# Reading a Binder Interface, One Change at a Time

Let's begin with the target, the GmrSD restriction endonucleases N-terminal domain-containing protein.

Target sequence: MSNRIRNAQIFDPRTGEYPVDMYIRWIIGGELDFDANYQREYVWGHEEQQAFLNVVISGFPIGSVALAKAPDWCSRELPYIEVVDGKQRLTTLKKFITNEIPIILADGPLYWRDMTRAEQLAFGRRPLPAIVLDEVTYKDRLAYFMAVNFTGVPQSEEHKRHVMQLMEAAQ

Our binder is a 70-residue minibinder, and this is where it starts.

Starting design: MEEFAKKVKKMSKKEKKQVGEDLFDYYMENFGKMDEEEYALYHEKLDVIEQILAEDSGGSFSEYYFIYFR

This is the structural model for those sequences.
Amino acid sequence: MSNRIRNAQIFDPRTGEYPVDMYIRWIIGGELDFDANYQREYVWGHEEQQAFLNVVISGFPIGSVALAKAPDWCSRELPYIEVVDGKQRLTTLKKFITNEIPIILADGPLYWRDMTRAEQLAFGRRPLPAIVLDEVTYKDRLAYFMAVNFTGVPQSEEHKRHVMQLMEAAQ
Amino acid sequence: MEEFAKKVKKMSKKEKKQVGEDLFDYYMENFGKMDEEEYALYHEKLDVIEQILAEDSGGSFSEYYFIYFR
């Protein structure tokens, strides 16, 4: 029984529906490896950081990240979970919950340490889904990284300006 | 919550881990469906079990959080 589509399958990923709180707990526990050798360095500045944090608090859907068990997790100390995609977002989350950066609101900067417990719980309740790549090979993680980061056609600056003009005209 | 913590602290190490796993499983399945009072109370239970498990492991969070990676 030859199935040409099944035979082409490289990955069998699953989705994890995690609250932001679970990522906070993993960050505090030192569970996440941000520095796999195929990852670029952290490059987000203020604008990107604020855009992401505002997506979290506003209730807009947060785009999924990709996580895997680190290839040597059985024989290593921390960290056990490799970030395959989403390093910029998860590093930004780390910077916020460790009070390195605030969220800039209309009434000024808001640091994690200055939030009430209720505010912290509301922030942590936001969903941040993951593609989970359990115990995949290093070659497979590279293939996933290539597929996610180097395919597709970016929207043009002209198209972005068009949408911004529509936003300015809208009531 | 004092009563929950006292009860759990008397359990064996295996029983404590099972309590943590059951709480995390429920939380992961239901965090979007709880009302705000239920969410806050359940989160308090999570905080308690995490502290107890960390104390049992000599203060390491990592081993206990990893088991909930799904």

Every structure and every change in binding I describe is computed; nothing here is measured.

How does the starting design sit? Helix 2 of the binder lays F24, Y27, M28 and F31 along the target's M22, Y18 and P19, with Y27 also hydrogen-bonding to the target's D21. Helix 3 brings a mixed set: Y39 and H43 near the target's L121, L46 against its R25, and two acids, D47 and E50, in salt bridges with that same R25. Helix 4 and the tail add aromatics. Y65 lies on the target's W26, F66 on its W73 and Y80, and F69 in a pocket lined by L67, I81 and V132.

So the target offers greasy patches with a prominent positive charge, R25, among them. Keep that in mind as we change things. Each mutant is compared with the working design, the best so far.

## 1. Y27R + L46N + F69M

Seemingly, the Y27R + L46N + F69M mutant's predicted affinity for the target is lower than the working design's. The starting design stays.

The model gives no trustworthy pose for this mutant, so we can only ask what is at stake. Y27 touches the target's P19 and D21, L46 covers R25, and F69 fills the pocket around L67 and V132. The changes put a charge, a polar group and a flexible thioether in those places. Less nonpolar and aromatic contact may be the cost, but three changes came together and we can't divide the blame.

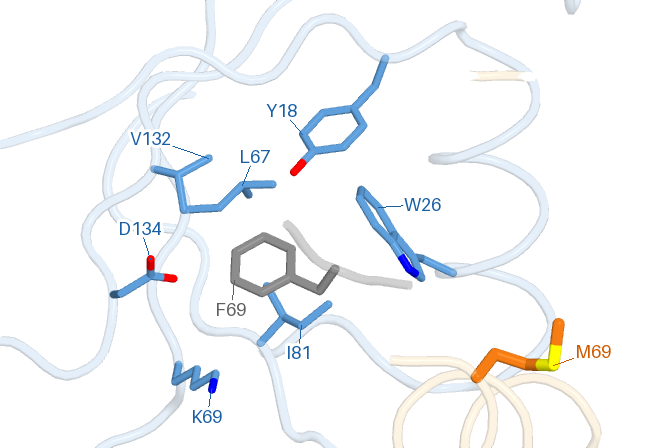
F69M, with the mutant laid onto the earlier design's pose: old side chain gray, new one orange, and target residues blue, including Y18, W26, L67, I81 and V132. These views use one predicted model apiece and draw its polar contacts as dashes; some don't hold up in repeat predictions, and the text doesn't count them.

## 2. K33Y

Following K33Y, the target is predicted to be bound about as well as by the working design. The change is not carried forward.

K33 sits near the end of the binder's helix 2 and only grazes the target's R125. The mutant's pose is too uncertain to say where Y33 goes. Since the lysine has so little contact to lose, a neutral result is perhaps unsurprising: this looks like a position on the fringe of the interface.

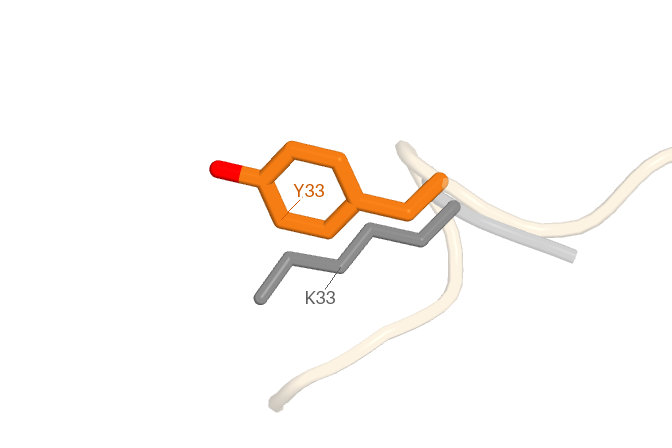
K33Y, with no target residue close enough to be drawn.

## 3. Y39K + E50S + F66L

Should the binder carry Y39K + E50S + F66L, its affinity for the target is predicted to fall. The working design is unchanged.

Again there is no reliable pose, so we reason from what was there. Y39 on helix 3 lies against the target's L121 and R125. E50, on the same helix, pairs with R25. F66 on helix 4 rests on K69, W73 and Y80. The mutant brings a positive charge near R125 and takes a negative one away from R25, and that shift in charge plausibly hurts. F66L also gives up an aromatic ring, and its share of the loss can't be separated.

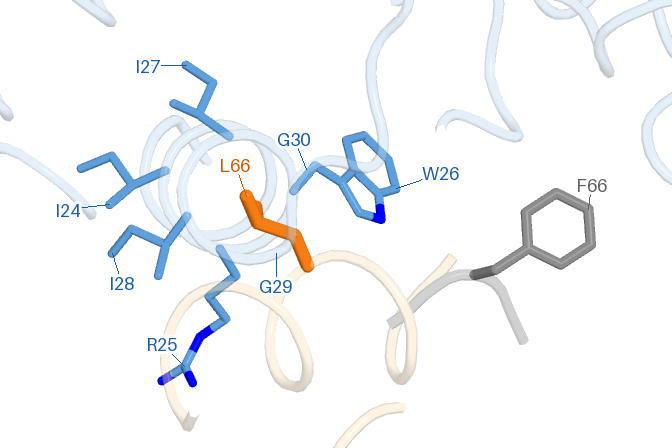
F66L, with the mutant laid onto the earlier design's pose, near the target's R25, W26, I27 and I28.

## 4. G59R

The entry for G59R against the working design reads: predicted far better. G59R is carried forward.

Position 59 is in the loop before the binder's helix 4. The glycine has no steady contact with the target, and the arginine, in this model, merely brushes the target's Y80. That is a thin explanation for a large predicted gain, and the contacts don't supply a better one. Let's hold the question open.

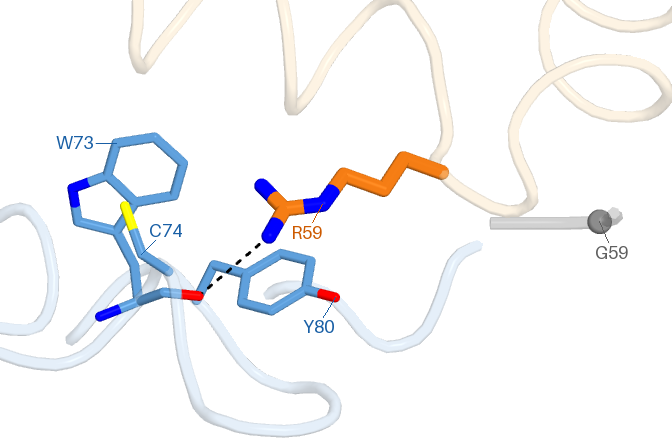
G59R, with the old binder laid onto the new pose, near the target's W73, C74 and Y80.

## 5. R59A

With the working design as the baseline, R59A is predicted to lower affinity for the target. R59 stays.

Alanine at this loop position reaches nothing on the target, and even the light touch on Y80 goes. So filling the glycine with any side chain is not enough. What arginine has and alanine lacks is length and positive charge, and one or both probably matter here.

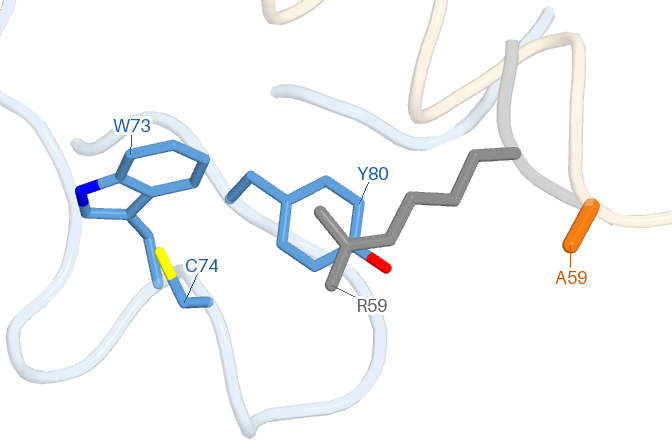
R59A, near the target's W73, C74 and Y80.

## 6. Y27W + E44D + E63A

Seemingly, the Y27W + E44D + E63A mutant's predicted affinity for the target is far higher than the working design's. All three changes are carried forward.

On helix 2, W27 now covers the target's P19, D21, M22 and R25, though the tyrosine's hydrogen bond to D21 is gone. On helix 3, D44 forms a salt bridge with the target's R117, which E44 only skimmed. On helix 4, A63 lies against E31 as well as Y80. Elsewhere, the binder's Y39 picks up a hydrogen bond to D21, while H43 loses its own. Better-matched charge, with an acid paired to R117 and none left at 63 beside E31, may contribute. The three changes arrive together, so none earns the credit yet.

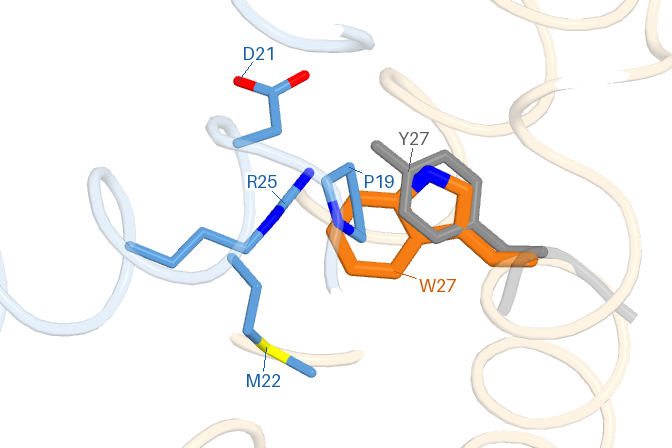
Y27W, near the target's P19, D21, M22 and R25.

## 7. F31W

Following F31W, the target is predicted to be bound better than by the working design. F31W is carried forward.

This one is a single change, so it is easier to read. F31, at the end of helix 2, already packs on the target's E17, Y18, P19 and P127, and its backbone hydrogen-bonds to R125. W31 keeps all of that and adds packing on R125. The larger aromatic surface probably helps. Nearby, the binder's F24 and L46 also settle against the target's R25.

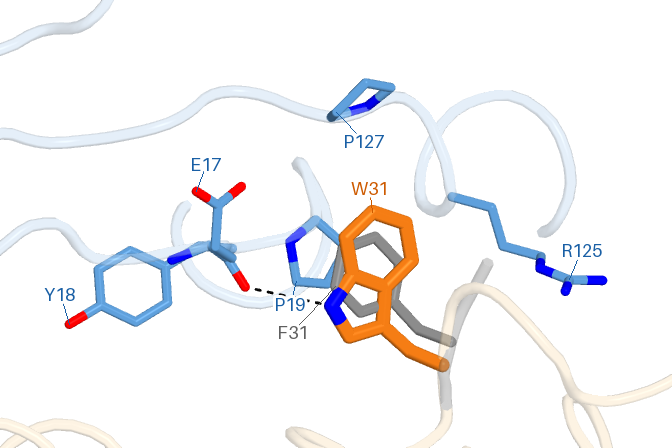
F31W, near the target's E17, Y18, P19, R125 and P127.

## 8. M34Q + L46Q + E50Q

Should the binder carry M34Q + L46Q + E50Q, its affinity for the target is predicted to fall a long way. The working design stays.

Position 34, in the loop after helix 2, keeps its backbone hydrogen bond to the target's R125. The visible changes are on helix 3. Q46 only skims R25, where L46 packed, and Q50 offers R25 a hydrogen bond in place of a salt bridge. A neutral amide is likely a weaker partner for that arginine than an acid. Still, the three changes are not separated, and the binder's F24 and M28 lose contacts too.

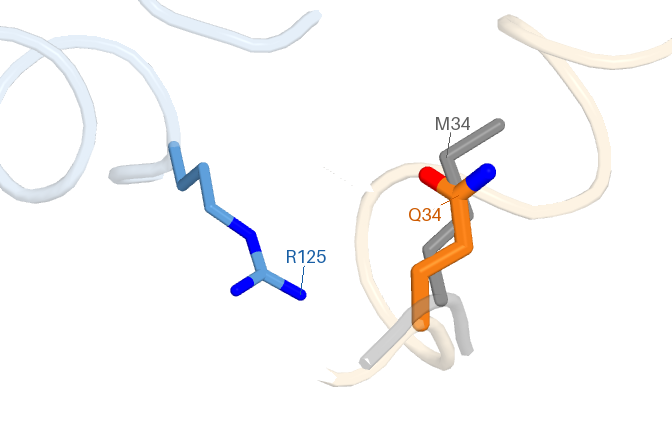
M34Q, near the target's R125.

## 9. S60D

The entry for S60D against the working design reads: predicted far worse. S60 stays.

S60 is in the loop beside R59. Its backbone hydrogen-bonds to the target's E31, and the small residue packs there. D60 loses both contacts and only grazes I28 and G29, while the binder's R59 lets go of Y80. The likely reason is simple: an added negative charge is unwelcome next to the target's acidic E31.

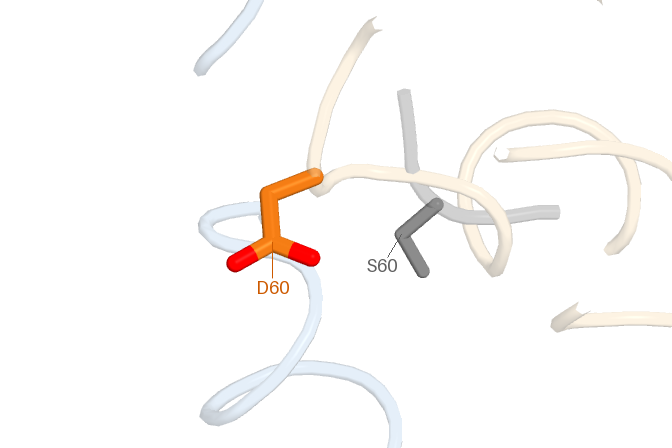
S60D, with the old binder laid onto the new pose and no target residue close enough to be drawn.

## 10. W27Y

With the working design as the baseline, W27Y is predicted to keep affinity for the target about level. The tryptophan stays in the working design.

Tyrosine returns to helix 2 and keeps its packing on the target's P19 and M22. It gives up W27's contact with R25 but regains a hydrogen bond to D21. That polar contact may make up for the smaller ring. There is a lesson here about the sixth mutant: in the present design tryptophan shows no clear advantage over tyrosine, so it would be rash to credit that large gain to Y27W.

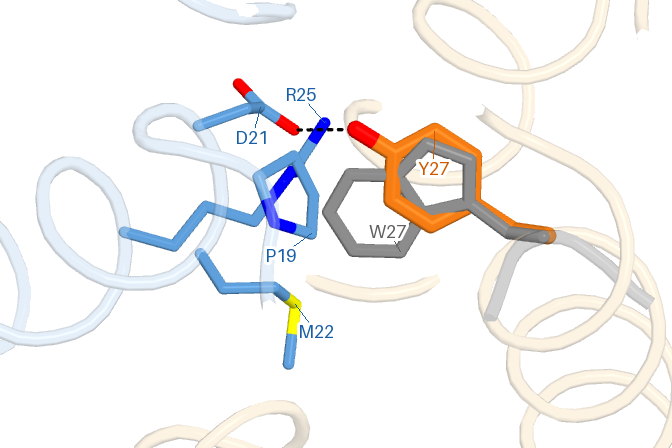
W27Y, near the target's P19, D21, M22 and R25.

## 11. A40G + E50T + Y64L

Seemingly, the A40G + E50T + Y64L mutant's predicted affinity for the target is lower than the working design's. Nothing is carried forward.

G40, on helix 3, keeps the backbone hydrogen bond to the target's R117. T50, on the same helix, has no steady contact, so the salt bridge between E50 and R25 is gone. On helix 4, L64 loses a light touch on Y80. The missing negative charge opposite R25 is the clearest candidate, though the other two changes could also contribute.

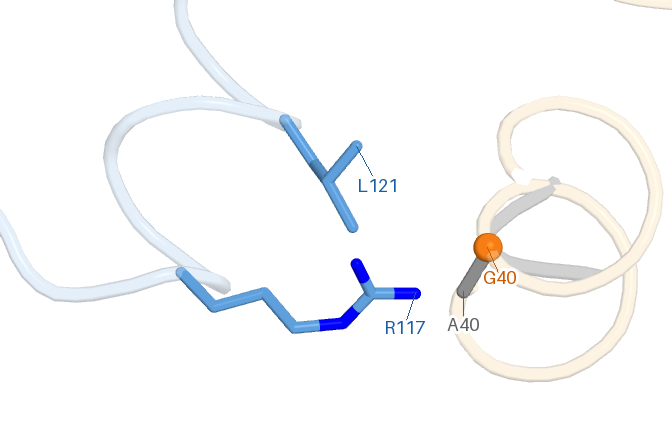
A40G, near the target's R117 and L121.

## 12. S57N + S62P + F69L

Following S57N + S62P + F69L, the target is predicted to be bound worse than by the working design, which therefore stands.

Here contacts appear as well as vanish. N57, at the end of helix 3, gains a backbone hydrogen bond to the target's R76. L69, in the tail, packs on Y18 and V132, where F69 currently holds nothing steadily. Against that, P62 on helix 4 keeps its packing on R25 but loses the backbone hydrogen bond to W26, and S60 no longer packs on E31. The binder's R59 also ends up near R76, and those like charges may repel. Which change drives the loss is unclear.

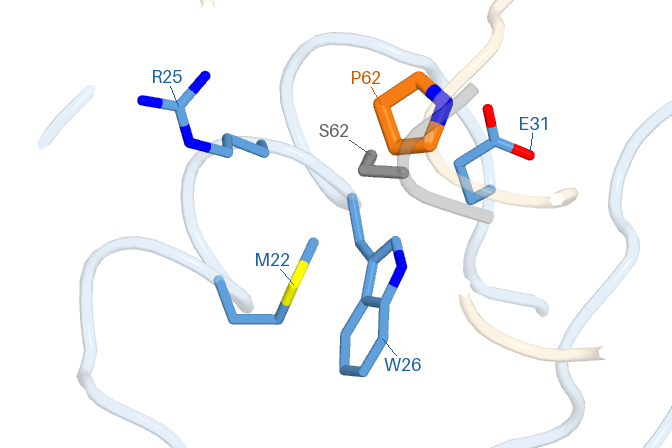
S62P, near the target's M22, R25, W26 and E31.

## 13. Y39W

Should the binder carry Y39W, its affinity for the target is predicted to hold roughly steady. Y39 stays.

On helix 3, W39 still packs on the target's L121 and R125, and it adds P19 and D21. Its side chain trades the hydrogen bond to D21 for one to the backbone of L121. Meanwhile, the binder's F24 and W27 lose their packing on R25. Either aromatic seems to suit this spot, with gains and losses roughly balancing.

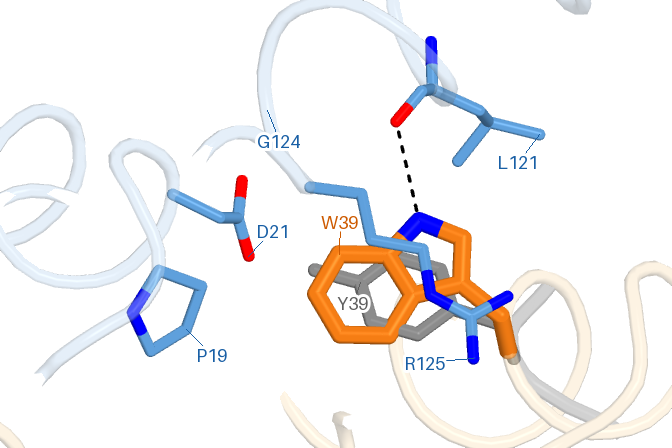
Y39W, near the target's P19, D21, L121, G124 and R125.

## 14. L46N + D47L + F66Y

The entry for L46N + D47L + F66Y against the working design reads: predicted far worse. The working design stays.

By now F66, on helix 4, is the residue in the greasy pocket, touching the target's Y18, W26, L67, I81 and V132. Y66 holds none of them steadily. An added hydroxyl probably fits poorly with such nonpolar surroundings. On helix 3, N46 barely reaches R25, and L47 packs on R25 but can't form D47's salt bridge. All three changes may share in the loss.

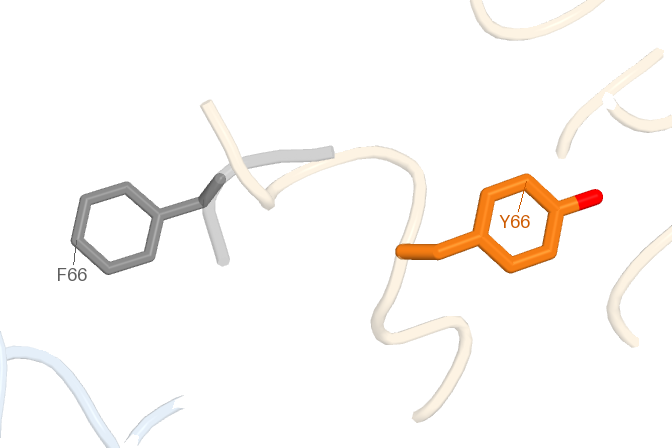
F66Y, with the old binder laid onto the new pose and no target residue close enough to be drawn.

## 15. L46V + D47I + A63P

With the working design as the baseline, L46V + D47I + A63P is predicted to lower affinity for the target greatly. None of it is kept.

The whole binder shifts in its pose, so local readings need caution. V46 is nonpolar like leucine but smaller, and it makes no steady contact. I47 packs on the target's R25 without the salt bridge, and P63 loses both E31 and Y80. Once more an acid facing R25 has been replaced by a neutral side chain, a plausible part of the cost.

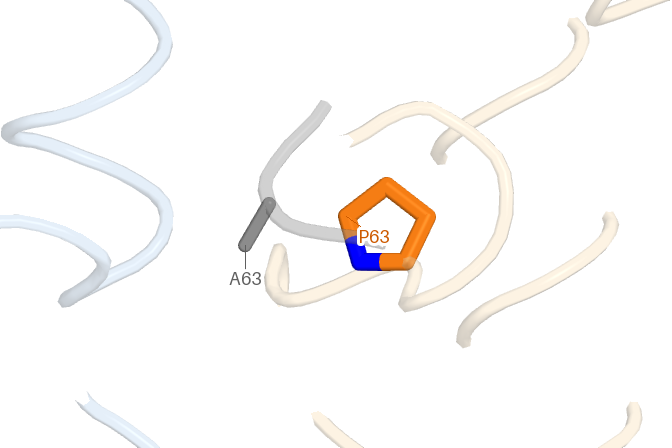
A63P, with the old binder laid onto the new pose and no target residue close enough to be drawn.

## 16. R59G

Seemingly, the R59G mutant's predicted affinity for the target is lower than the working design's. R59 stays.

Now we can return to the open question. In the current working design, R59 does far more than brush Y80. It forms a salt bridge with the target's E31, its side chain hydrogen-bonds to the backbone of R76 and L78, and it both bonds to and packs on Y80. Glycine has no side chain to do any of this. Losing a positive charge beside E31 likely explains much of the drop.

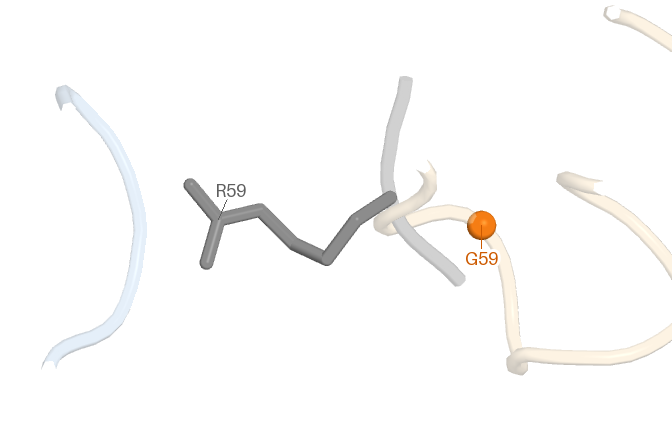
R59G, with the old binder laid onto the new pose and no target residue close enough to be drawn.

## 17. F24R + D44K + F66R

Following F24R + D44K + F66R, the target is predicted to be bound far worse than by the working design, which is kept.

There is no dependable pose, but look at what is being replaced. F24 on helix 2 packs on the target's M22 and R25, D44 on helix 3 pairs with R117, and F66 on helix 4 fills the nonpolar pocket. The mutant puts positive charge at all three, two of them facing target arginines. Repulsion there, and a charge in a greasy pocket, are likely problems, though their shares are unknown.

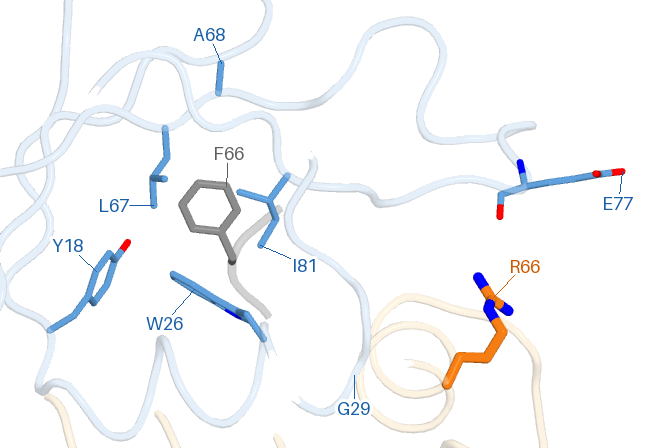
F66R, with the mutant laid onto the earlier design's pose, near the target's Y18, W26, L67 and I81.

## The design we end with

The best design overall carries Y27W, F31W, E44D, G59R and E63A, and is predicted to bind far better than the start.

Final design: MEEFAKKVKKMSKKEKKQVGEDLFDYWMENWGKMDEEEYALYHDKLDVIEQILAEDSGRSFSAYYFIYFR

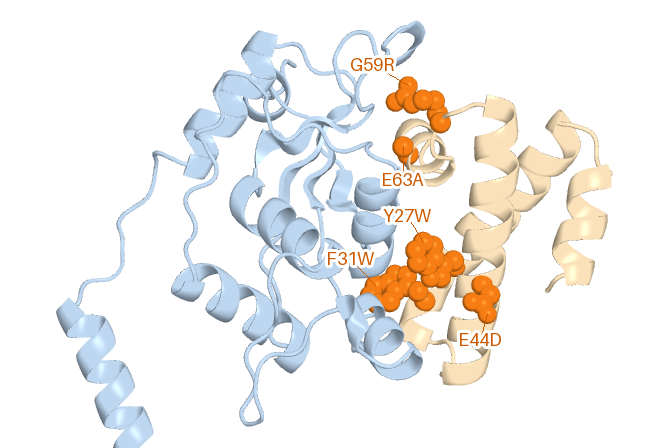
The whole final complex, target pale blue and binder pale orange, with the side chains that differ from the start as orange spheres.

## What this target wants from a binder

The predictions favor a broad aromatic face on helix 2. At 31, tryptophan beats phenylalanine against the target's Y18, P19 and P127. At 27, tryptophan and tyrosine do about equally well. At 39, on helix 3, the same two again come out level.

They favor acids where the target shows arginines: D47 and E50 toward R25, and D44 toward R117. Every mutant that neutralized 47 or 50 fared worse, but always alongside other changes. L46 belongs with this group as a nonpolar cover for R25; asparagine, glutamine and valine all appear in losing combinations.

In the loop, the evidence is cleaner. Position 59 wants arginine, with both alanine and glycine predicted worse, and position 60 wants a small, uncharged residue rather than aspartate beside E31.

On helix 4, phenylalanine at 66 suits the nonpolar pocket; leucine, tyrosine and arginine there all came with losses, though never alone.

What to avoid, then, is positive charge facing R25 or R117, negative charge beside E31, and polar or charged groups in the pocket around L67, I81 and V132.